# Fitting a helical minibinder to a pyridoxamine 5'-phosphate oxidase family protein

An aspartate on a short stretch of strand was the most distinctive residue of this site, with an acidic loop leading into it and a partly hydrophobic helix nearby. It belonged to the target, a pyridoxamine 5'-phosphate oxidase family protein from Dactylosporangium. All structures and outcomes here were computed, and experiments would be needed to confirm them.

Target sequence: MGAFEDVARAVLDGNRYVVLGTADGEGRPWVSPVFYTLSGYRELIWMSSPGARHSRNLAERPEVSLVVYDSSLPVGEPDAVYMAGVAAEVTGSAVAAVAAAYGDAALPKGGRRVKIDEVTGDGVYRMYRATVREHWVLDPDSRPDGRASVTL

Starting minibinder, 89 residues: MSDFERELEEVLAVLEKAAREGSESARILIALIARIREAARRRDAEALERLKLEARAQKQRADAEVKELYARVIFDLRRYLRELRRAQQ

Predicted structure:
């Protein structure tokens, strides 16, 4: 069935912020909205300080829960895509390509290109990538959680 | 006229104005409503479920004013589908 998948793709394409759910070594939860770009529907890319709590959490525990939703919708008819996977800082030779792809995808969404020296060496930021293992789309009729599993 | 038909007519009146003013999003929703009405006339719950999901996907692409009208159509269609399935059991 492609119809739930079409909804999920439309939500992921049409929104600018993802809420990251991370946890520290003791399992304490932390939530962080970040501007994201897509590299296919199984990878989300963002830029953050490695000193941020969510970045430090991911360095210790790579498991991440994610949600993209449209908060501008009327009450009663929300849309959201929920995701689970792992995330890590992008390191080594991959940084330049990921930063370039991020910048290309960010421009149409109102973001900016990334200078490589911002995200390497003495730069304030790093590039992060989530690899999504599971997707769900909001569906009020799906039990028990109101989420229909989709394959993207 | 059913409540669902009346609800759709109210939305159509607003959409027709927006479409005359150049809204592509409104034109798309008008066409979708026509397909919804046809499926409802046939009492085709399966087709209505697919159209509901198509409407949800299109809502994300619509301009802000039309997004609200999509949300109203989807809400009314969900309610109608519950009534239709109950009646068919």
């Amino acid at each position: 069935m492609g119809a739930f998948e079409d909804v999920a793709r439309a939500v992921l394409d049409g929104n600018r912020y993802v809420v990251l759910g991370t946890a520290d070594g003791e399992g304490r939860p932390w939530v962080s909205p970040v501007f994201y770009t897509l590299s296919g529907y199984r990878e989300l890319i963002w830029m953050s300080s490695p000193g941020a709590r969510h970045s430090r959490n991911l360095a210790e525990r790579p498991e991440v829960s994610l949600v993209v939703y449209d908060s501008s919708l009327p009450v009663g008819e929300p849309d959201a895509v929920y995701m689970a996977g792992v995330a890590a800082e992008v390191t080594g030779s991959a940084v330049a390509a990921v930063a370039a792809a991020y910048g290309d995808a960010a421009l149409p969404k109102g973001g900016r290109r990334v200078k490589i020296d911002e995200v390497t060496g003495d730069g304030v930021y790093r590039m992060y990538r989530a690899t999504v293992r599971e997707h769900w789309v909001l569906d009020p009729d799906s039990r028990p959680d109101g989420r229909a599993s989709v394959t993207l | 006229m059913s409540d669902f038909e009346r609800e759709l007519e109210e939305v159509l009146a607003v959409l027709e104005k927006a479409a005359r003013e150049g809204s592509e999003s409104a034109r798309i929703l008008i066409a979708l409503i026509a397909r919804i009405r046809e499926a409802a006339r046939r009492r085709d719950a399966e087709a209505l479920e697919r159209l509901k999901l198509e409407a949800r996907a299109q809502k994300q692409r619509a301009d802000a004013e039309v997004k609200e009208l999509y949300a109203r159509v989807i809400f009314d269609l969900r309610r109608y589908l519950r009534e239709l399935r109950r009646a068919q059991q």

That aspartate, the target's D79, formed salt bridges with R56 and K59 on binder helix 3. R56 also lay against target V7 and hydrogen-bonded to the backbone of L138, while K59 lay along target L73 and reached the backbone of E77. On the same binder helix, L53 covered target A3, F4 and V7, A57 touched V7, and Q60 rested on A10 and V11 with a hydrogen bond to N15.

From binder helix 4, K67 paired with target D70 and touched L73, E68 and A71 leaned on target P74, and F75 and R78 met target E77. Each round modified the best design so far, called the baseline.

## Round 1: K59->W/A71->W

The double change K59->W/A71->W underperformed the starting design in silico. No reliable binding mode emerged. Tryptophan could not replace the lysine's salt bridge to target D79, and a second indole may have crowded target P74, where only an alanine had sat. Either change could have been responsible.

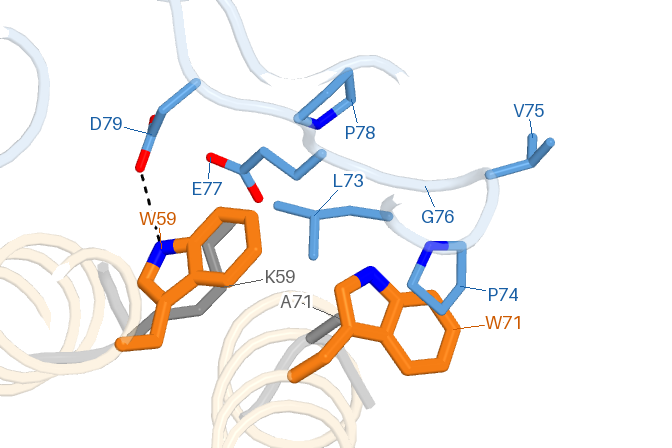
K59->W/A71->W beside target L73, P74, E77 and D79, with old side chains in gray, new ones in orange and target residues in blue. The close-ups each come from a single predicted structure, whose polar contacts are dashed; only those that persist from model to model count as bonds in the text.

## Round 2: L53->R/I74->M

L53->R/I74->M came out about level with the baseline by the score and was not kept. Binder L53 had covered target A3, F4 and V7, whereas I74 had only grazed target E77. Neither replacement held a lasting contact, and the binder docked differently, so the tie said little about arginine in the original hydrophobic patch.

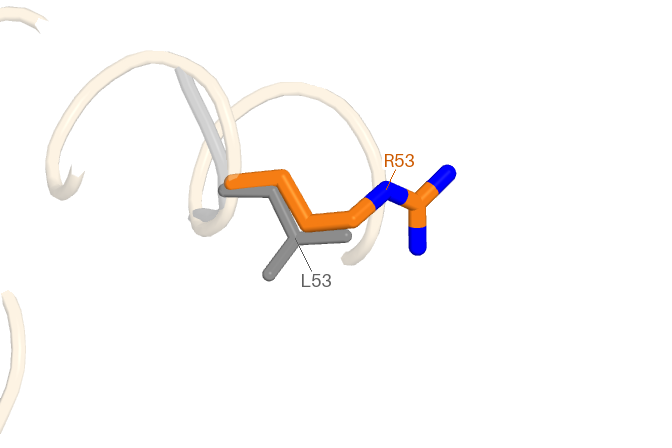
L53->R, with the old binder laid onto the new pose and no target residue close enough to draw.

## Round 3: L53->F/I74->V

With L53->F/I74->V, the design was inferior by the score. It could not be placed on the target with confidence. Phenylalanine kept position 53 hydrophobic, but its rigid ring may have fitted target A3, F4 and V7 less well. Valine, a modest helix former, might also have unsettled binder helix 4.

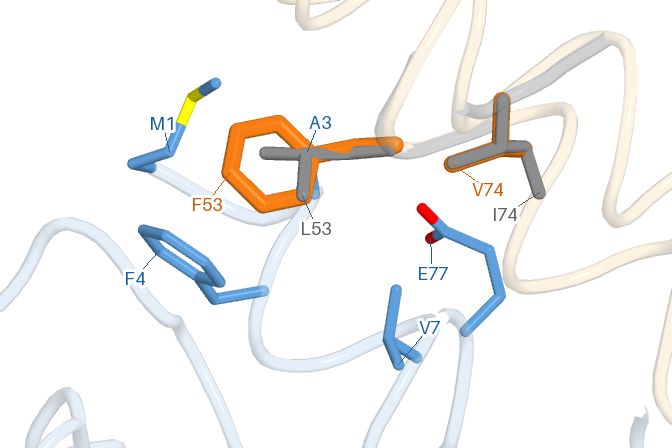
L53->F/I74->V laid onto the earlier pose, near target A3, F4, V7 and E77.

## Round 4: K59->Y/Q60->N

K59->Y/Q60->N underperformed in silico, and its docking was uncertain. Tyrosine removed a positive charge from beside target D79. Asparagine kept the glutamine's amide but was one methylene shorter, perhaps too short to cross target A10 and V11 and still reach N15.

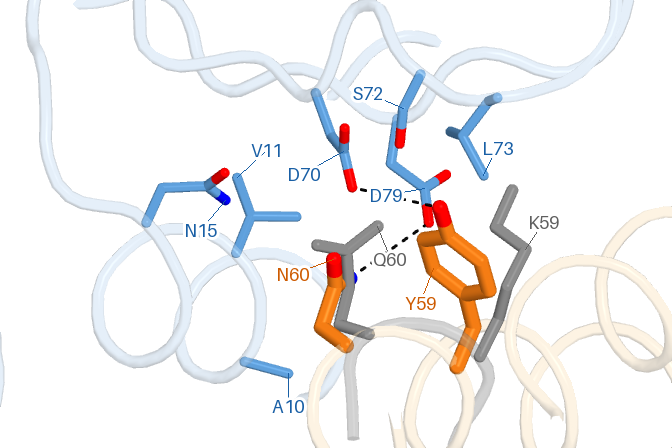
K59->Y/Q60->N with target A10, V11, N15, L73 and D79.

## Round 5: A57->V/F75->H

A57->V/F75->H outperformed the starting design in silico and became the baseline. Valine kept the alanine's contact with target V7 and extended it to D6. Histidine lay against target E77 as phenylalanine had, but offered a polar ring to the carboxylate. Fuller packing and a more compatible neighbour for the acid were both plausible explanations, and the round did not separate them.

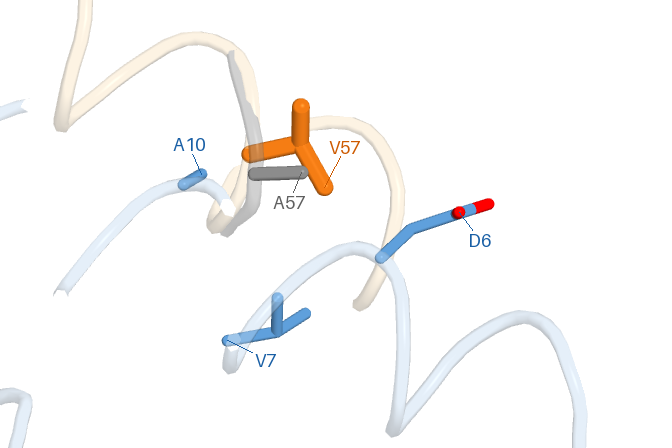
A57->V against target D6, V7 and A10.

## Round 6: K67->L

The single change K67->L was inferior to the new baseline by the score. Leucine still touched target L73, but the salt bridge to D70 was gone. Binder Q60 also switched its hydrogen bond from target N15 to D79. Hydrophobic contact alone apparently did not replace what the lysine's charged tip had provided.

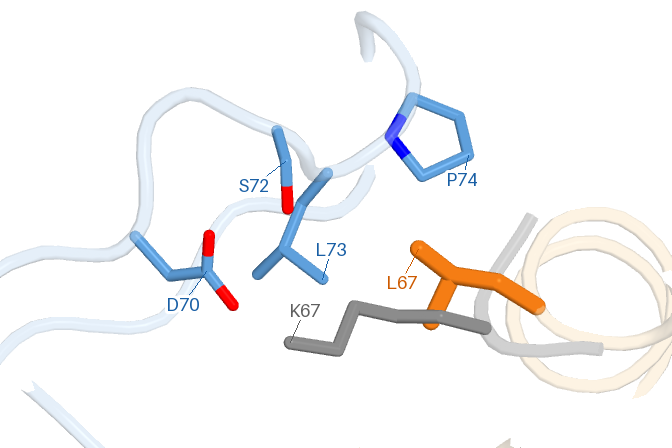
K67->L beside target D70, S72, L73 and P74.

## Round 7: L53->Q/R56->K

L53->Q/R56->K underperformed by a wide margin in silico, giving no dependable complex. Glutamine put a polar amide where leucine had covered target A3 and F4. Lysine preserved the charge at 56 but lacked the branched guanidinium that probably let arginine engage target D79 and the L138 backbone together.

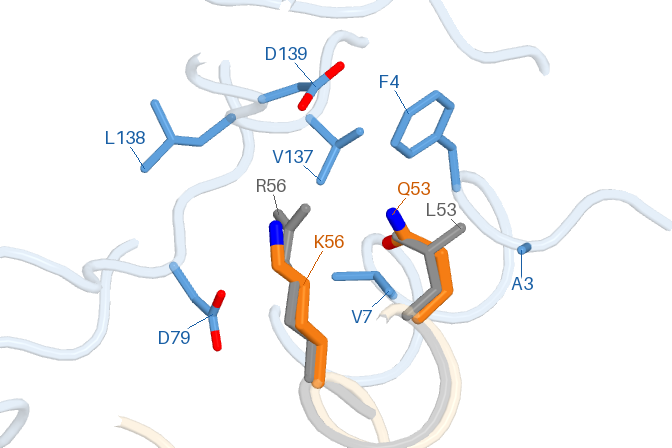
L53->Q/R56->K among target A3, F4, V7, D79 and L138.

## Round 8: K59->H/A71->N

By the score, K59->H/A71->N was far inferior. Its position on the target was unresolved, leaving only the old contacts to reason from. Histidine, shorter than lysine and mostly neutral, seemed a poor partner for target D79. Asparagine added bulk where the baseline's alanine sat against target P74 and E77.

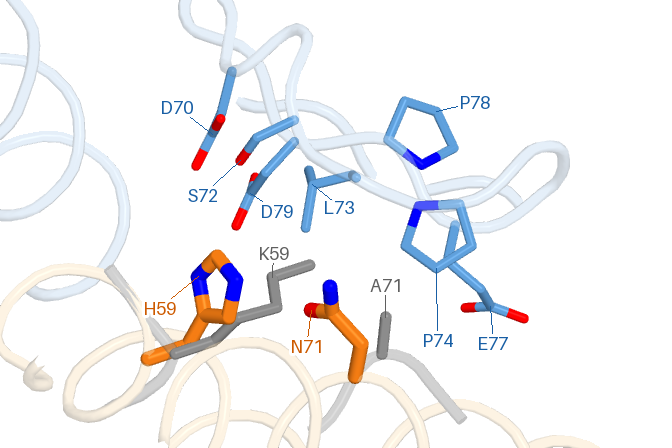
K59->H/A71->N near target L73, P74, E77 and D79.

## Round 9: R56->K/K59->Y

The pair R56->K/K59->Y underperformed the baseline in silico. The binder shifted, with K56 bridging to target E77 and D79 but giving up the arginine's contacts with V7 and L138. Y59 rested on target D70 and L73, without the former links to the E77 backbone and D79.

Elsewhere, binder K52 picked up target E77 and Q60 hydrogen-bonded to D79. Helix 4, however, lost the contacts of K67, E68 and H75 with target D70, P74 and E77, respectively. The new interactions apparently did not repay those losses.

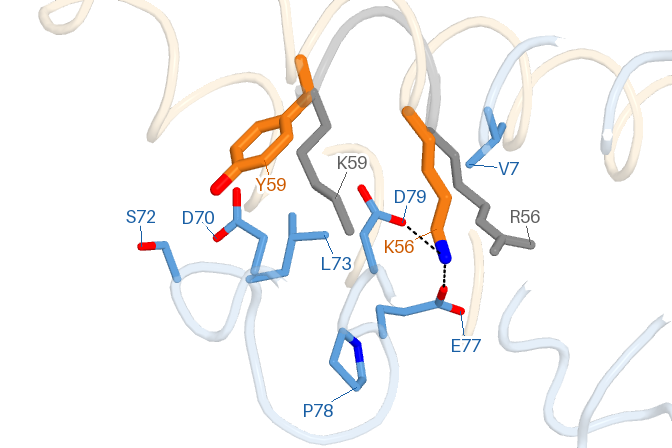
R56->K/K59->Y with target V7, D70, L73, E77 and D79.

## Round 10: K59->R

K59->R proved far superior by the score and was carried forward. Arginine had the same partners as lysine, running along target L73, hydrogen-bonding to the E77 backbone and pairing with D79, so the contacts alone did not explain the gain. Its broader, planar head may have served the backbone and the carboxylate together with better geometry.

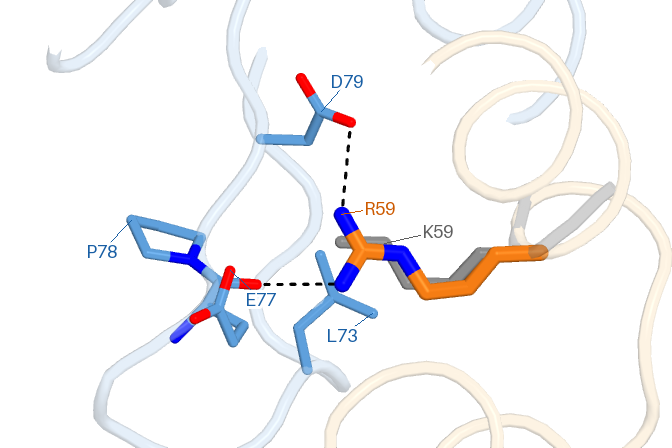
K59->R beside target L73, E77, P78 and D79.

## Round 11: V57->R

V57->R heavily underperformed the updated baseline in silico. Valine had touched target D6 and V7, whereas arginine touched D6 and A10 and formed no salt bridge despite the nearby acid. Losing V7 while accommodating a long, charged side chain was the likely cost.

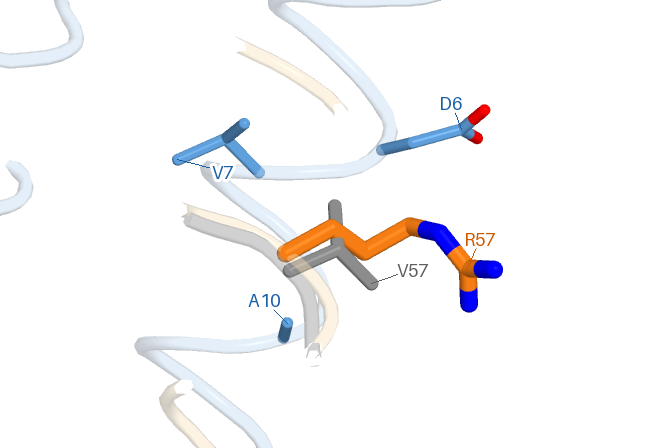
V57->R facing target D6, V7 and A10.

## Round 12: R56->Y

On its own, R56->Y was far inferior by the score, and no convincing docked arrangement remained. Arginine had tied together target V7, D79 and the L138 backbone, which lie far apart in sequence. A neutral, rigid ring could offer packing but no salt bridge, and probably could not span the same partners.

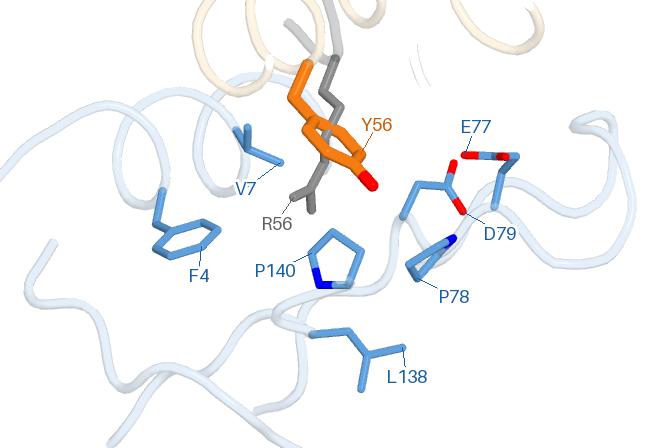
R56->Y among target F4, V7, D79 and L138.

## Round 13: L53->A

The truncation L53->A underperformed in silico. Alanine still reached target A3 but no longer touched F4 or V7. With no second change involved, this suggested that the leucine's coverage of those hydrophobic residues contributed to predicted binding in this pose.

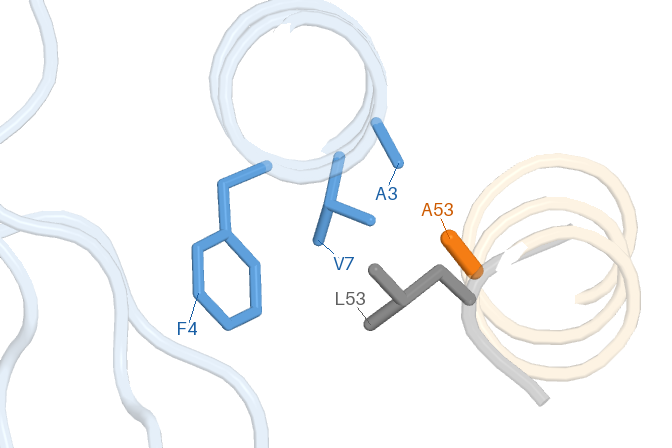
L53->A opposite target A3, F4 and V7.

## Round 14: V57->L

V57->L left the design far inferior by the score, with no trustworthy placement on the target. Leucine was hydrophobic like valine, but one carbon larger and branched farther from the backbone. Taken with the arginine result, this pointed to limited room against target D6 and V7.

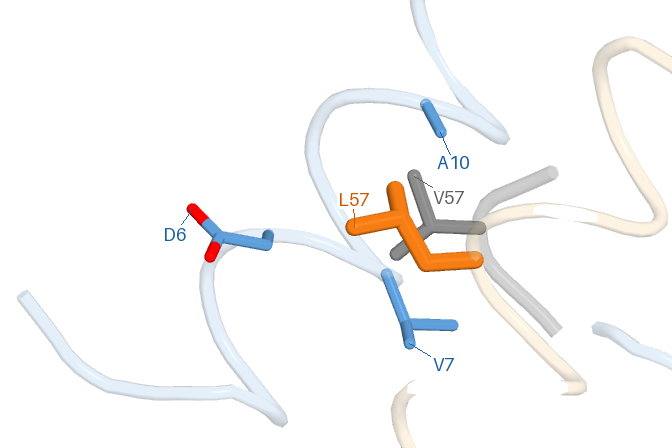
V57->L next to target D6, V7 and A10.

## Round 15: R56->E/E68->S

In silico, R56->E/E68->S underperformed severely, and the complex was poorly defined. Glutamate put a negative charge where arginine had paired with target D79, making repulsion a reasonable explanation. Serine shortened a side chain that had leaned on target P74, though its share of the loss was unknown.

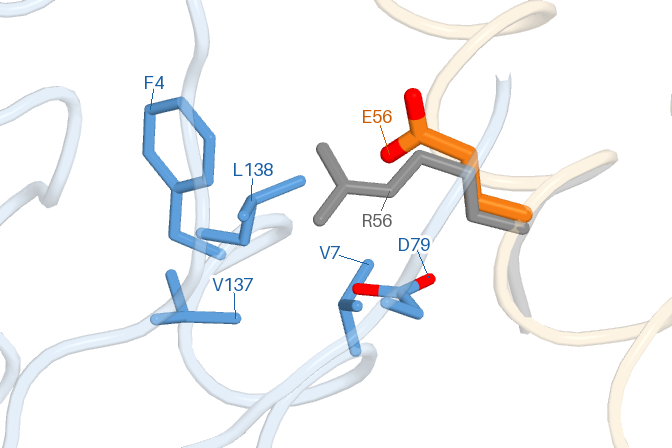
R56->E laid onto the earlier pose, near target V7, D79, V137 and L138.

## Round 16: L53->F/R56->Y

The aromatic pair L53->F/R56->Y was far inferior by the score. Again the binder found no well-supported position. It had given up both the leucine over target A3, F4 and V7 and the arginine at D79. Since R56->Y alone had caused a large drop, little could be concluded about the phenylalanine.

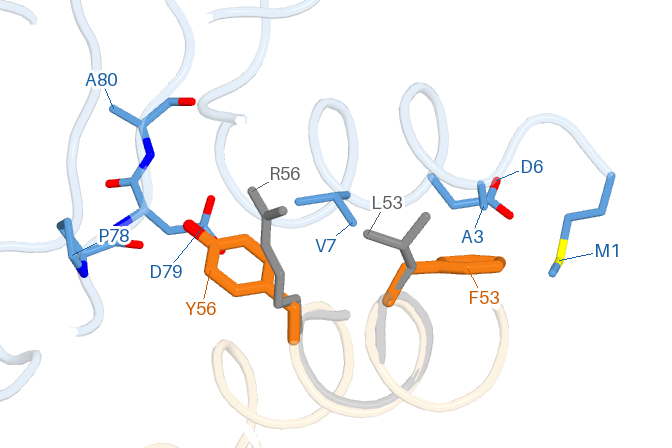
L53->F/R56->Y laid onto the earlier pose, with target A3, D6, V7 and D79.

## Round 17: L53->F/R59->V

L53->F/R59->V greatly underperformed in silico. Phenylalanine kept target A3 and F4 but missed V7. Valine merely brushed target L73, losing both the E77 backbone hydrogen bond and the D79 salt bridge. A new ion pair between binder R82 and target D141 was apparently too little compensation.

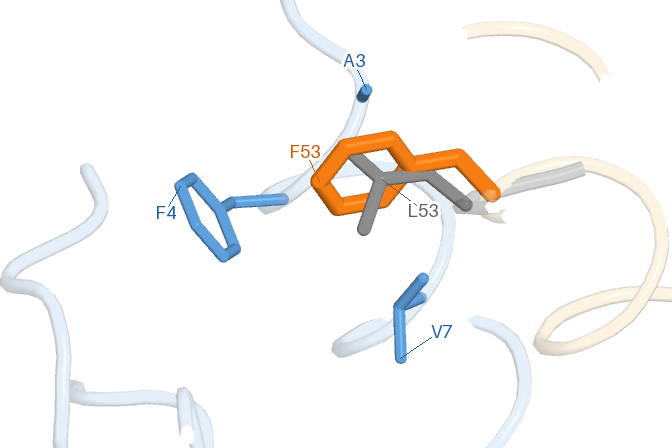
L53->F against target A3, F4 and V7.

## Round 18: A71->S

A71->S outperformed the baseline in silico and was kept. Serine sat against target P74 and E77 just as alanine had, while binder E68 lost its contact with P74. A small hydroxyl may have suited the polar loop, but serine gained no hydrogen bond to the target, and the contacts left the improvement unexplained.

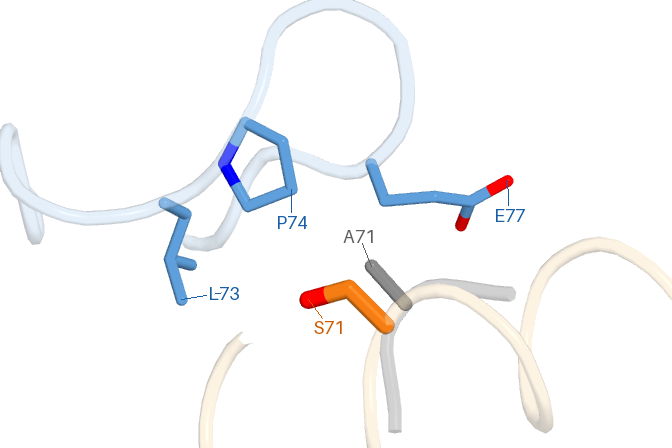
A71->S beside target L73, P74 and E77.

## The resulting design

The best design carried A57->V/K59->R/A71->S/F75->H and was far superior to the start by the score.

Final sequence: MSDFERELEEVLAVLEKAAREGSESARILIALIARIREAARRRDAEALERLKLEARVQRQRADAEVKELYSRVIHDLRRYLRELRRAQQ

Its interface was predicted with confidence. Binder L53, R56 and R59 held the partners those positions had at the start, V57 covered target D6, V7 and A10, and Q60 hydrogen-bonded to both N15 and D70. On binder helix 4, K67 engaged target D70 and S72, and S71 rested on P74 and E77. Target E77 also took a hydrogen bond from H75 and a salt bridge from R78, while binder R82 paired with target D141.

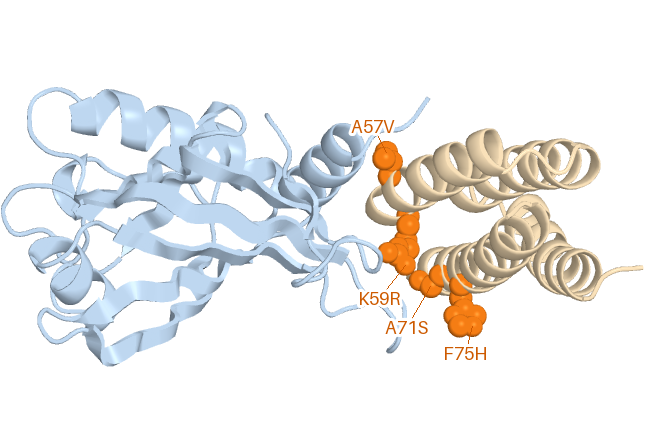
The whole final complex, with the target in pale blue, the binder in pale orange and side chains that differ from the start as orange spheres.

## What this target wanted from a binder

Above all, the predictions favored arginines at binder positions 56 and 59, each pairing with target D79 while hydrogen-bonding to nearby backbone. Single changes supported arginine over tyrosine at 56 and over lysine at 59. Every variant with a neutral or acidic residue at either position underperformed, although most carried a second change.

Along the target's first helix, they favored aliphatic side chains of measured size: leucine at 53 to cover A3, F4 and V7, and a compact valine at 57. Glutamine at 60 supplied packing and hydrogen bonds, though it was never varied alone. On binder helix 4, the preference was for lysine at 67 opposite target D70 and a small serine at 71. Histidine at 75 suited target E77 in the model but arrived together with V57, and the salt-bridging arginines at 78 and 82 went untested.

The predictions argued against leucine or arginine at 57, trimming 53 to alanine, and removing the positive charge at 56, 59 or 67. Acidic as the site was, they favored positive charge where the side chain could actually pair with a carboxylate, and close-fitting hydrophobic residues around target V7.